Designing a nanobody against a nucleotidyltransferase domain protein

The target is a polymerase beta nucleotidyltransferase domain-containing protein from Bacteroidales. Its binding site is largely one helix, with a neighboring strand and nearby residues.

Target sequence: MYGLSDTVITDICSVFRSFPNIDKVLIFGSRAKGTYSEGSDIDLAAVGENITFNQLMDINIQIEDLGLLYKVDVVDYNKNVGTPIGEHIDRVGLLFYEKQ

Starting nanobody: QVQLVESGGGSVQAGGSLRLSCAASGKTFNIRARGWFRQAPGKEREGVAALLTRSGSTYYADSVKGRFTVSLDNAKNTVYLQMNSLKPEDTALYYCAAVGKKGRNTGDGELFDYWGQGTQVTVSA

Predicted structure:
Amino acid sequence: MYGLSDTVITDICSVFRSFPNIDKVLIFGSRAKGTYSEGSDIDLAAVGENITFNQLMDINIQIEDLGLLYKVDVVDYNKNVGTPIGEHIDRVGLLFYEKQ
Amino acid sequence: QVQLVESGGGSVQAGGSLRLSCAASGKTFNIRARGWFRQAPGKEREGVAALLTRSGSTYYADSVKGRFTVSLDNAKNTVYLQMNSLKPEDTALYYCAAVGKKGRNTGDGELFDYWGQGTQVTVSA
């Protein structure tokens, strides 16, 4: 899915499960558009209430600690609404993770 | 142990620029992220900008996006904060901070382990 193995997706989602204020995560960029190459970045937007600066940093550090072969960037969706990145997410964003 | 020393603070008029520096020394090989925080009198300390060591990815507070740039000089073991288009609201004590070898942090502890003593930035109207 999105050119990623089930293991990669599962490992990334396990990080988000540690943060109960994150309701969902959208994938955007080339992997959402289907224009990715094998080494393309994984671009994620976290949707939730009161995602703090420290939480966002913590999420990104934990994902880097997974040791994946991909660059993963997680942004706060609500802080990007109305920006070029936010407009891109609105056009092409697909569900990657949902809290349960 | 890691020591962080900030420099480059000062007074500037609104619209001006400053560059803060934070030199790291000690056992810096395990630093996973470096960042800048600020605290104005009577306010809570807030994150300003950060950089992840492995990926080079950067993160900014909304209030500074497009005006501030964080960067790292590995040879000098120094992280910088370039502050452009400064506003009086940017007046604060600016701290350098770093994330060390700490294990996973799921909300119980301080993410940033090491802190500098701070450098004052004052922006006059």

Every structure and binding effect here comes from computation, not measurement. Numbering is sequential along each chain rather than by an antibody scheme. Mutations are always in the nanobody, and each design is built on and compared with the running best, initially the starting sequence.

What follows from R to S at position 32 (CDR1), Y to W at 59 (CDR2) and V to L at 99 (CDR3)?

Result: Predicted affinity is much lower. Position 32 loses its salt bridge to target D65. Tryptophan 59 touches target N60 but lacks tyrosine's hydrogen bond to it and contact with M57. Leucine, like valine, meets target I61. Either loss could contribute.

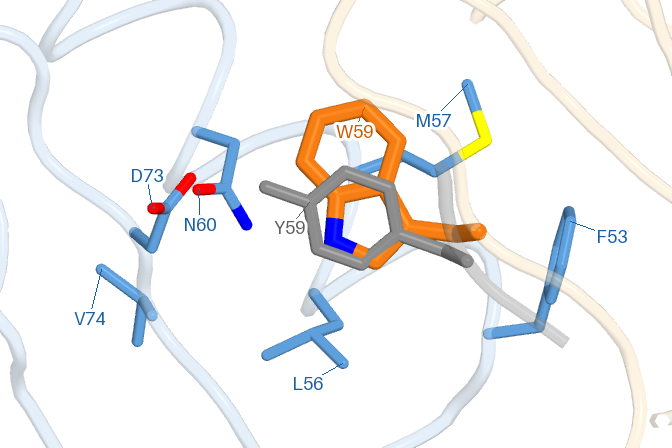
Y to W at position 59 near target M57 and N60, with the old side chain gray, the new one orange and target residues blue. Here and below, any dashes link polar atoms that lie close in one sampled model; the text goes by what most predictions agree on, which may be fewer bonds.

What about S to R at position 57 (CDR2) with N to R at 105 (CDR3)?

Result: The pair is predicted to be neutral and is not kept. Serine 57 grazes target K71 and D73, whereas arginine forms a salt bridge with D73. Position 105 goes from faint contacts to nothing stable. A new salt bridge need not improve a design.

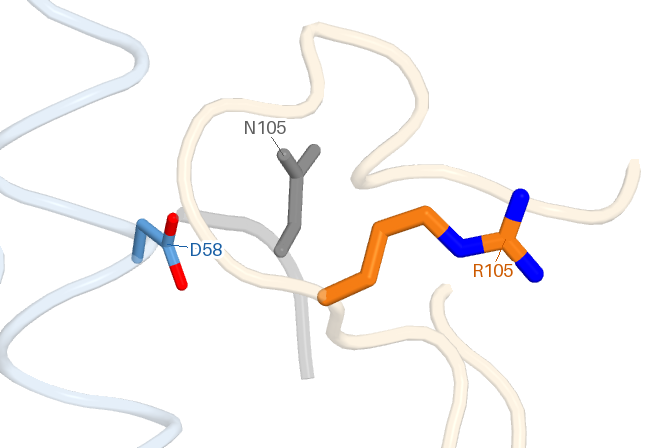
N to R at position 105, with target D58.

How does CDR2 respond to A to Y at position 50, L to N at 52 and Y to D at 59?

Result: The combination is computed to be highly unfavorable. The original residues all touch target M57, but the mutant cannot be placed reliably, so its contacts are unknown. Added bulk and polarity may disrupt a hydrophobic patch.

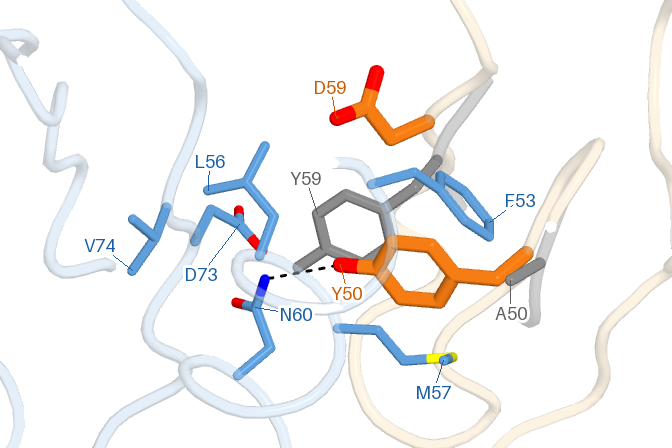
Y to D at position 59 and A to Y at 50, with target F53, L56, M57 and N60.

What happens with S to N at position 57, T to S at 106 and F to W at 112, the latter two in CDR3?

Result: Predicted affinity is higher, and this becomes the running best. Asparagine 57 reaches beyond serine's faint contacts to hydrogen-bond with the backbone of target V72. Where phenylalanine only brushes target N54, tryptophan hydrogen-bonds to it and lies against M57. Position 106 remains marginal. Both gains plausibly help.

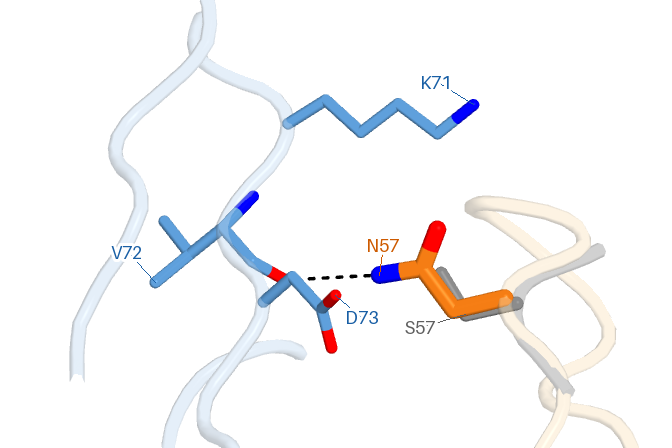
S to N at position 57, with target K71, V72 and D73.

What is the effect of Y to V at position 59 with G to D at 109 (CDR3)?

Result: The pair is predicted to be beneficial and is carried forward. Tyrosine's hydrogen bonds to target N60 and D73 give way to valine nestling against F53, L56 and M57, while nanobody N57 now bonds to N60. Neither residue at 109 makes lasting contact. A compact hydrophobe may suit the patch, though valine is not tested alone.

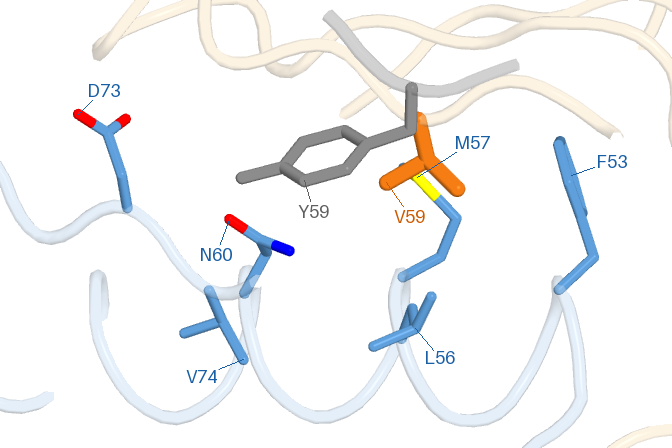
Y to V at position 59, with target F53, L56, M57 and N60.

How do A to V at position 50 and L to V at 51 (CDR2) fare?

Result: Predicted affinity is far lower. Valine 50 retains alanine's contacts with target F53 and M57, position 51 loses a glancing contact with M57, and nanobody N57 loses its bond to N60. Crowding is possible, but the contacts hardly explain so large a drop.

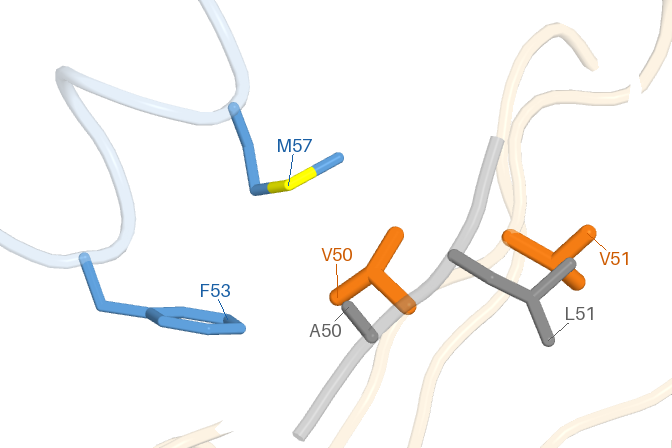
A to V at position 50 and L to V at 51, with target F53 and M57.

What comes of V to W at position 59, L to K at 111 (CDR3) and W to H at 112?

Result: These are predicted to be strongly deleterious. Position 59 leaves the target's hydrophobic patch for N60. Lysine 111 exchanges leucine's contacts with target M57 and I61 for a salt bridge to D58, and histidine 112 lacks the bond to N54. The salt bridge apparently cannot offset these losses.

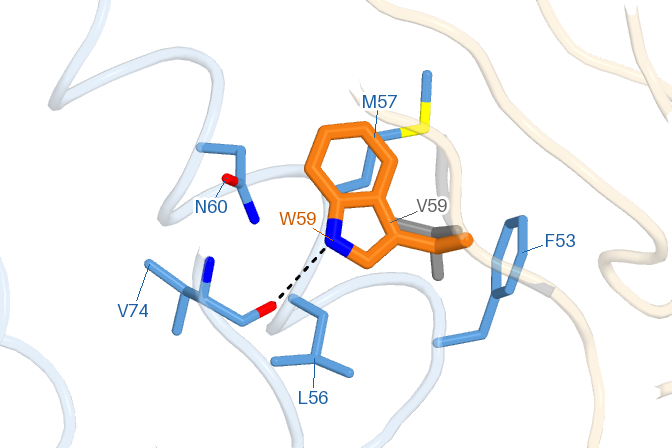
V to W at position 59, with target F53, L56, M57 and N60.

What if N to S at position 57, V to Y at 59 and W to F at 112 restore the starting residues there?

Result: The reversal is computed to be unfavorable. Serine loses the hydrogen bonds to target N60 and V72, and phenylalanine touches N54 without bonding. Tyrosine bonds to N60 but misses F53. This supports the earlier mutations as a group.

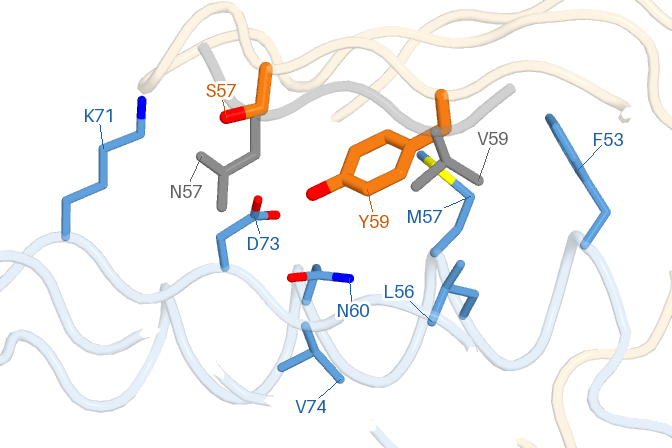
V to Y at position 59 and N to S at 57, with target F53, N60, K71 and D73.

How does V to M at position 59 with V to L at 99 compare?

Result: Predicted affinity is lower. Both keep their target partners: F53, L56 and M57 for position 59, and I61 for 99. However, nanobody A50 loses M57 and L52 loses E64, suggesting that the longer side chains shift the fit.

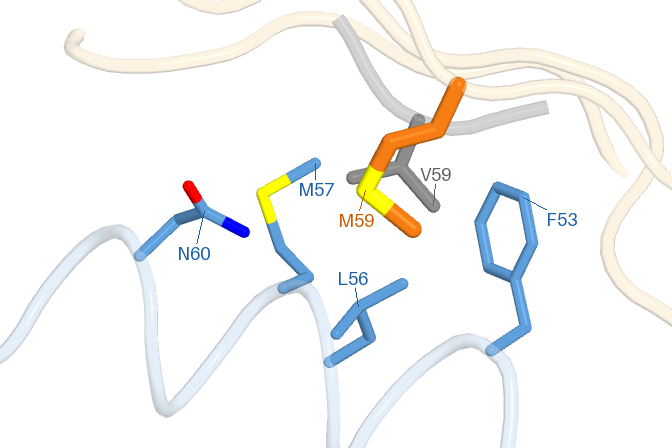
V to M at position 59, with target F53, L56 and M57.

What does R to K at position 32 do alone?

Result: It is predicted to be neutral, and arginine stays. Lysine preserves the salt bridge to target D65, so either positive side chain seems adequate here.

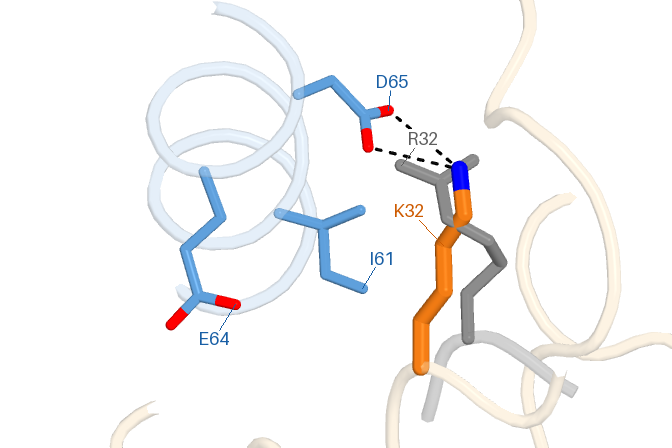
R to K at position 32, with target I61, E64 and D65.

And L to F at position 52?

Result: This mutation is computed to be very unfavorable. Phenylalanine meets the same target residues as leucine (M57, N60, I61 and E64), while nanobody L111 loses D58. The contacts explain little, though a rigid ring may fit the helix poorly.

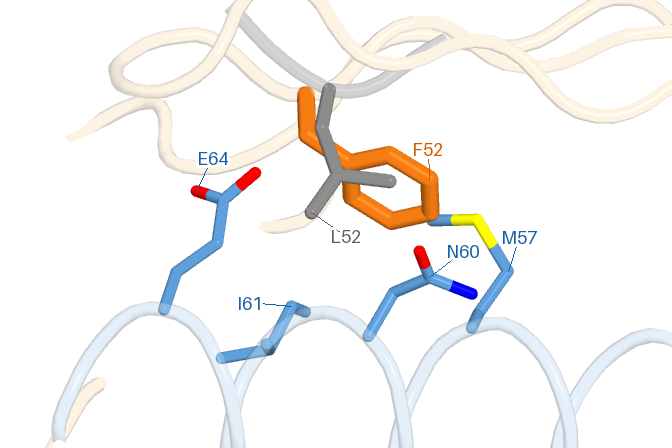
L to F at position 52, with target M57, N60, I61 and E64.

What happens with D to G at position 108 (CDR3)?

Result: Predicted affinity is higher, making this the running best. Aspartate only skims target T52 and N54, and glycine only N54. Nanobody R32 gains a salt bridge to target E64 as L52 and S55 lose hold of it. Direct contacts do not explain the gain; added flexibility or less negative charge near this acidic helix might.

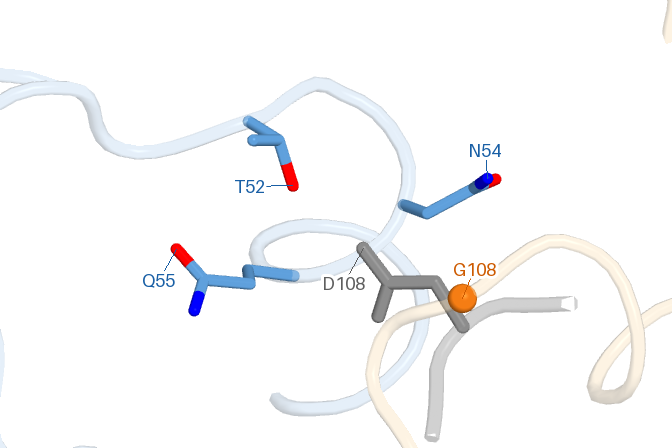
D to G at position 108, with target T52, N54 and Q55.

How does L to N at position 111 fare?

Result: It is predicted to be deleterious. Leucine rests against target M57 and D58, while asparagine only hydrogen-bonds to D58. Covering the methionine seems more valuable than that bond.

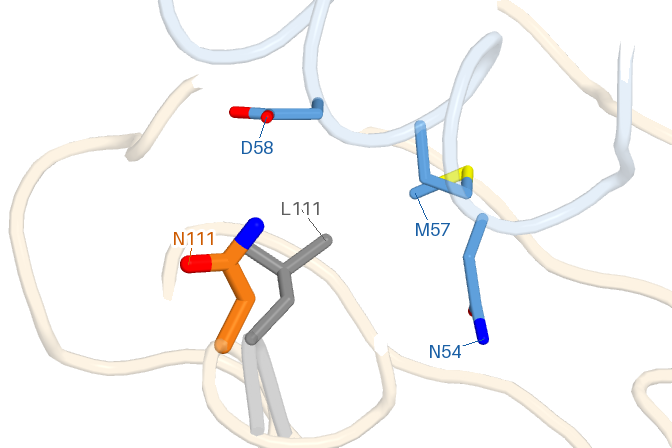
L to N at position 111, with target N54, M57 and D58.

What about L to V at position 52, G to Q at 107 (CDR3) and L to H at 111?

Result: The set is computed to be unfavorable. The shorter valine keeps target N60 and gains E64 but loses M57 and I61. Histidine makes no stable contact, and the backbone at 106 and 107 stops hydrogen-bonding to target D58. Any of these losses could matter.

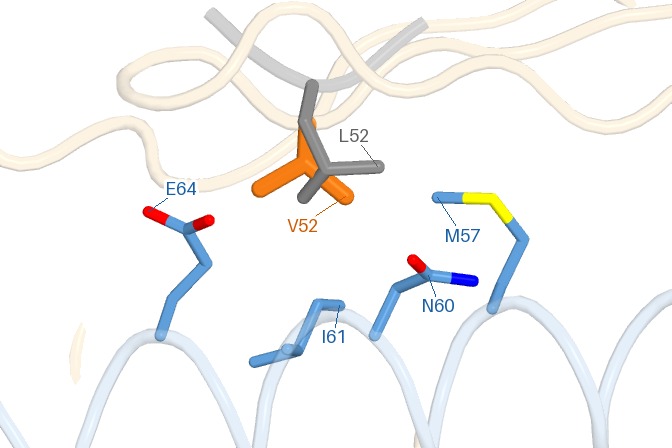
L to V at position 52, with target M57, N60, I61 and E64.

What follows from R to Y at position 32, N to E at 57 and S to P at 106?

Result: Predicted affinity is lower. Tyrosine gives up arginine's hold on target I61, E64 and D65. Glutamate loses asparagine's hydrogen bonds and brings negative charge near target D73, probably repelling it. Proline, which has no backbone NH, trades the bond to target D58 for contact with S18 and F19.

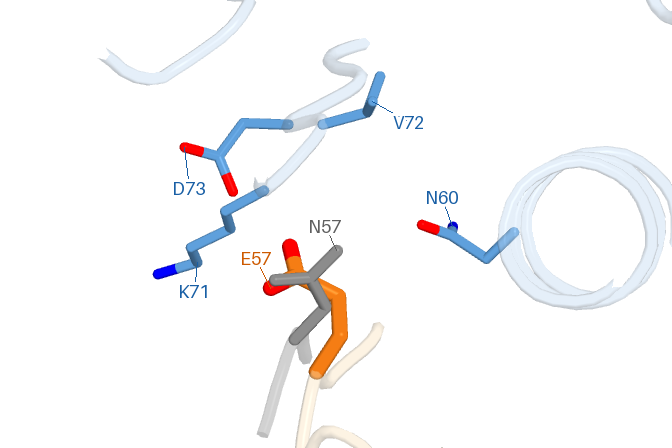
N to E at position 57, with target N60, V72 and D73.

What is the effect of A to W at position 50, V to Y at 59 and N to R at 105?

Result: Together they are predicted to be severely deleterious. Tryptophan extends to target L56 and N60 and bonds to the F53 backbone, but nanobody L52 and the new tyrosine lose M57. Arginine lacks asparagine's hydrogen bonds to target S18 and Q62. The rings may displace their neighbors.

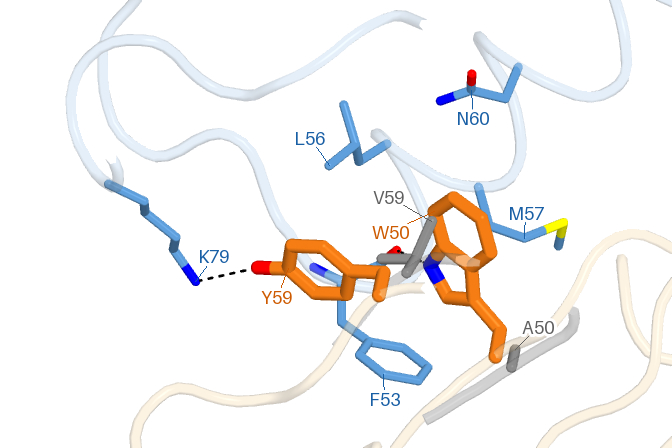
A to W at position 50 and V to Y at 59, with target F53, L56, M57 and K79.

What does A to V at position 50 do by itself?

Result: Predicted affinity is much lower. Valine keeps target M57 but loses F53, as does nanobody framework residue F37. Even modest extra bulk seems too much here, consistent with every other replacement tried at 50.

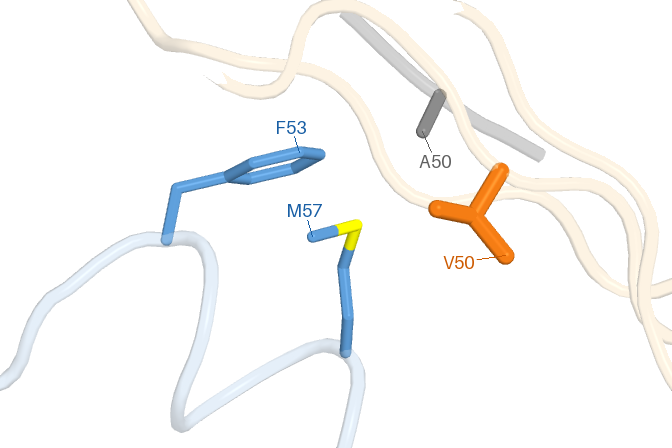
A to V at position 50, with target F53 and M57.

How does L to P at position 111 compare?

Result: Proline is computed to be unfavorable. Leucine's contacts with target M57 and D58 vanish, along with the backbone bonds from 106 and 107 to D58. Leucine may both cover the helix and support the loop's shape.

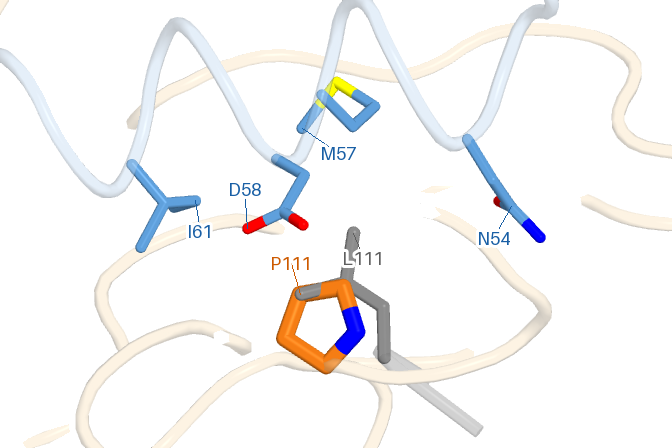
L to P at position 111, with target M57, D58 and I61.

What comes of W to L at position 112?

Result: The mutation is predicted to be deleterious. Leucine only grazes target N54 and M57, and the CDR3 backbone bonds to D58 disappear. Tryptophan's broad ring and NH donor probably both help.

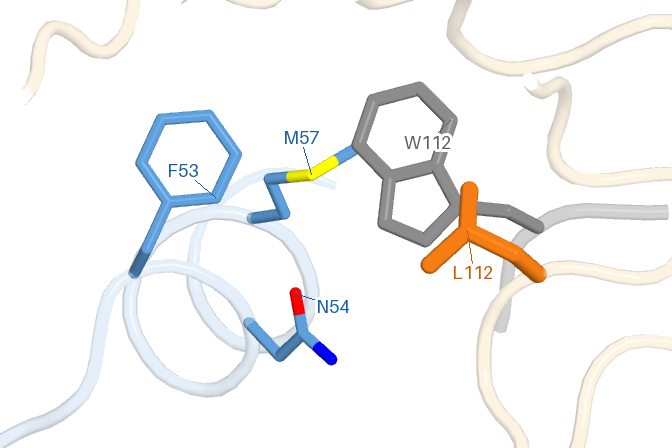
W to L at position 112, with target F53, N54 and M57.

The overall best design carries S to N at position 57, Y to V at 59, T to S at 106, D to G at 108, G to D at 109 and F to W at 112. Its modelled interface is confident, and its predicted affinity is far higher than at the start.

Final nanobody: QVQLVESGGGSVQAGGSLRLSCAASGKTFNIRARGWFRQAPGKEREGVAALLTRSGNTVYADSVKGRFTVSLDNAKNTVYLQMNSLKPEDTALYYCAAVGKKGRNSGGDELWDYWGQGTQVTVSA

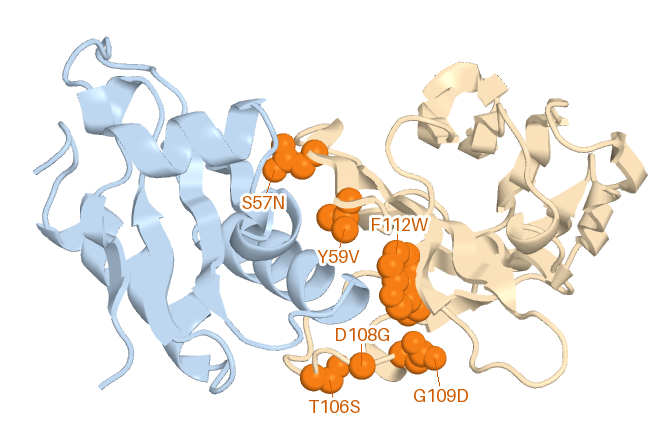
The final complex, with the target pale blue, the nanobody pale orange and side chains that differ from the start as orange spheres.

The predictions favor closely fitted hydrophobic cover of target F53, L56, M57 and I61. On the nanobody, that means alanine at 50, leucine at 52 and 111, and tryptophan at 112, which also bonds to target N54. Framework F37 and a compact valine at 59 complete the patch.

Around it, the predictions favor a positive residue at 32 for target D65, asparagine at 57 for N60 and the V72 backbone, and glycine at 108 in a loop whose backbone bonds to target D58. Nanobody N105 also bonds to target S18 and Q62, D109 to N54, and framework D62 pairs with K79, though their individual worth is untested.

The predictions disfavor extra bulk at 50, an aromatic ring at 52, and polar residues or proline at 111. Large residues at 59 and a negative charge at 57 also look unhelpful, although that evidence comes only from combined mutations.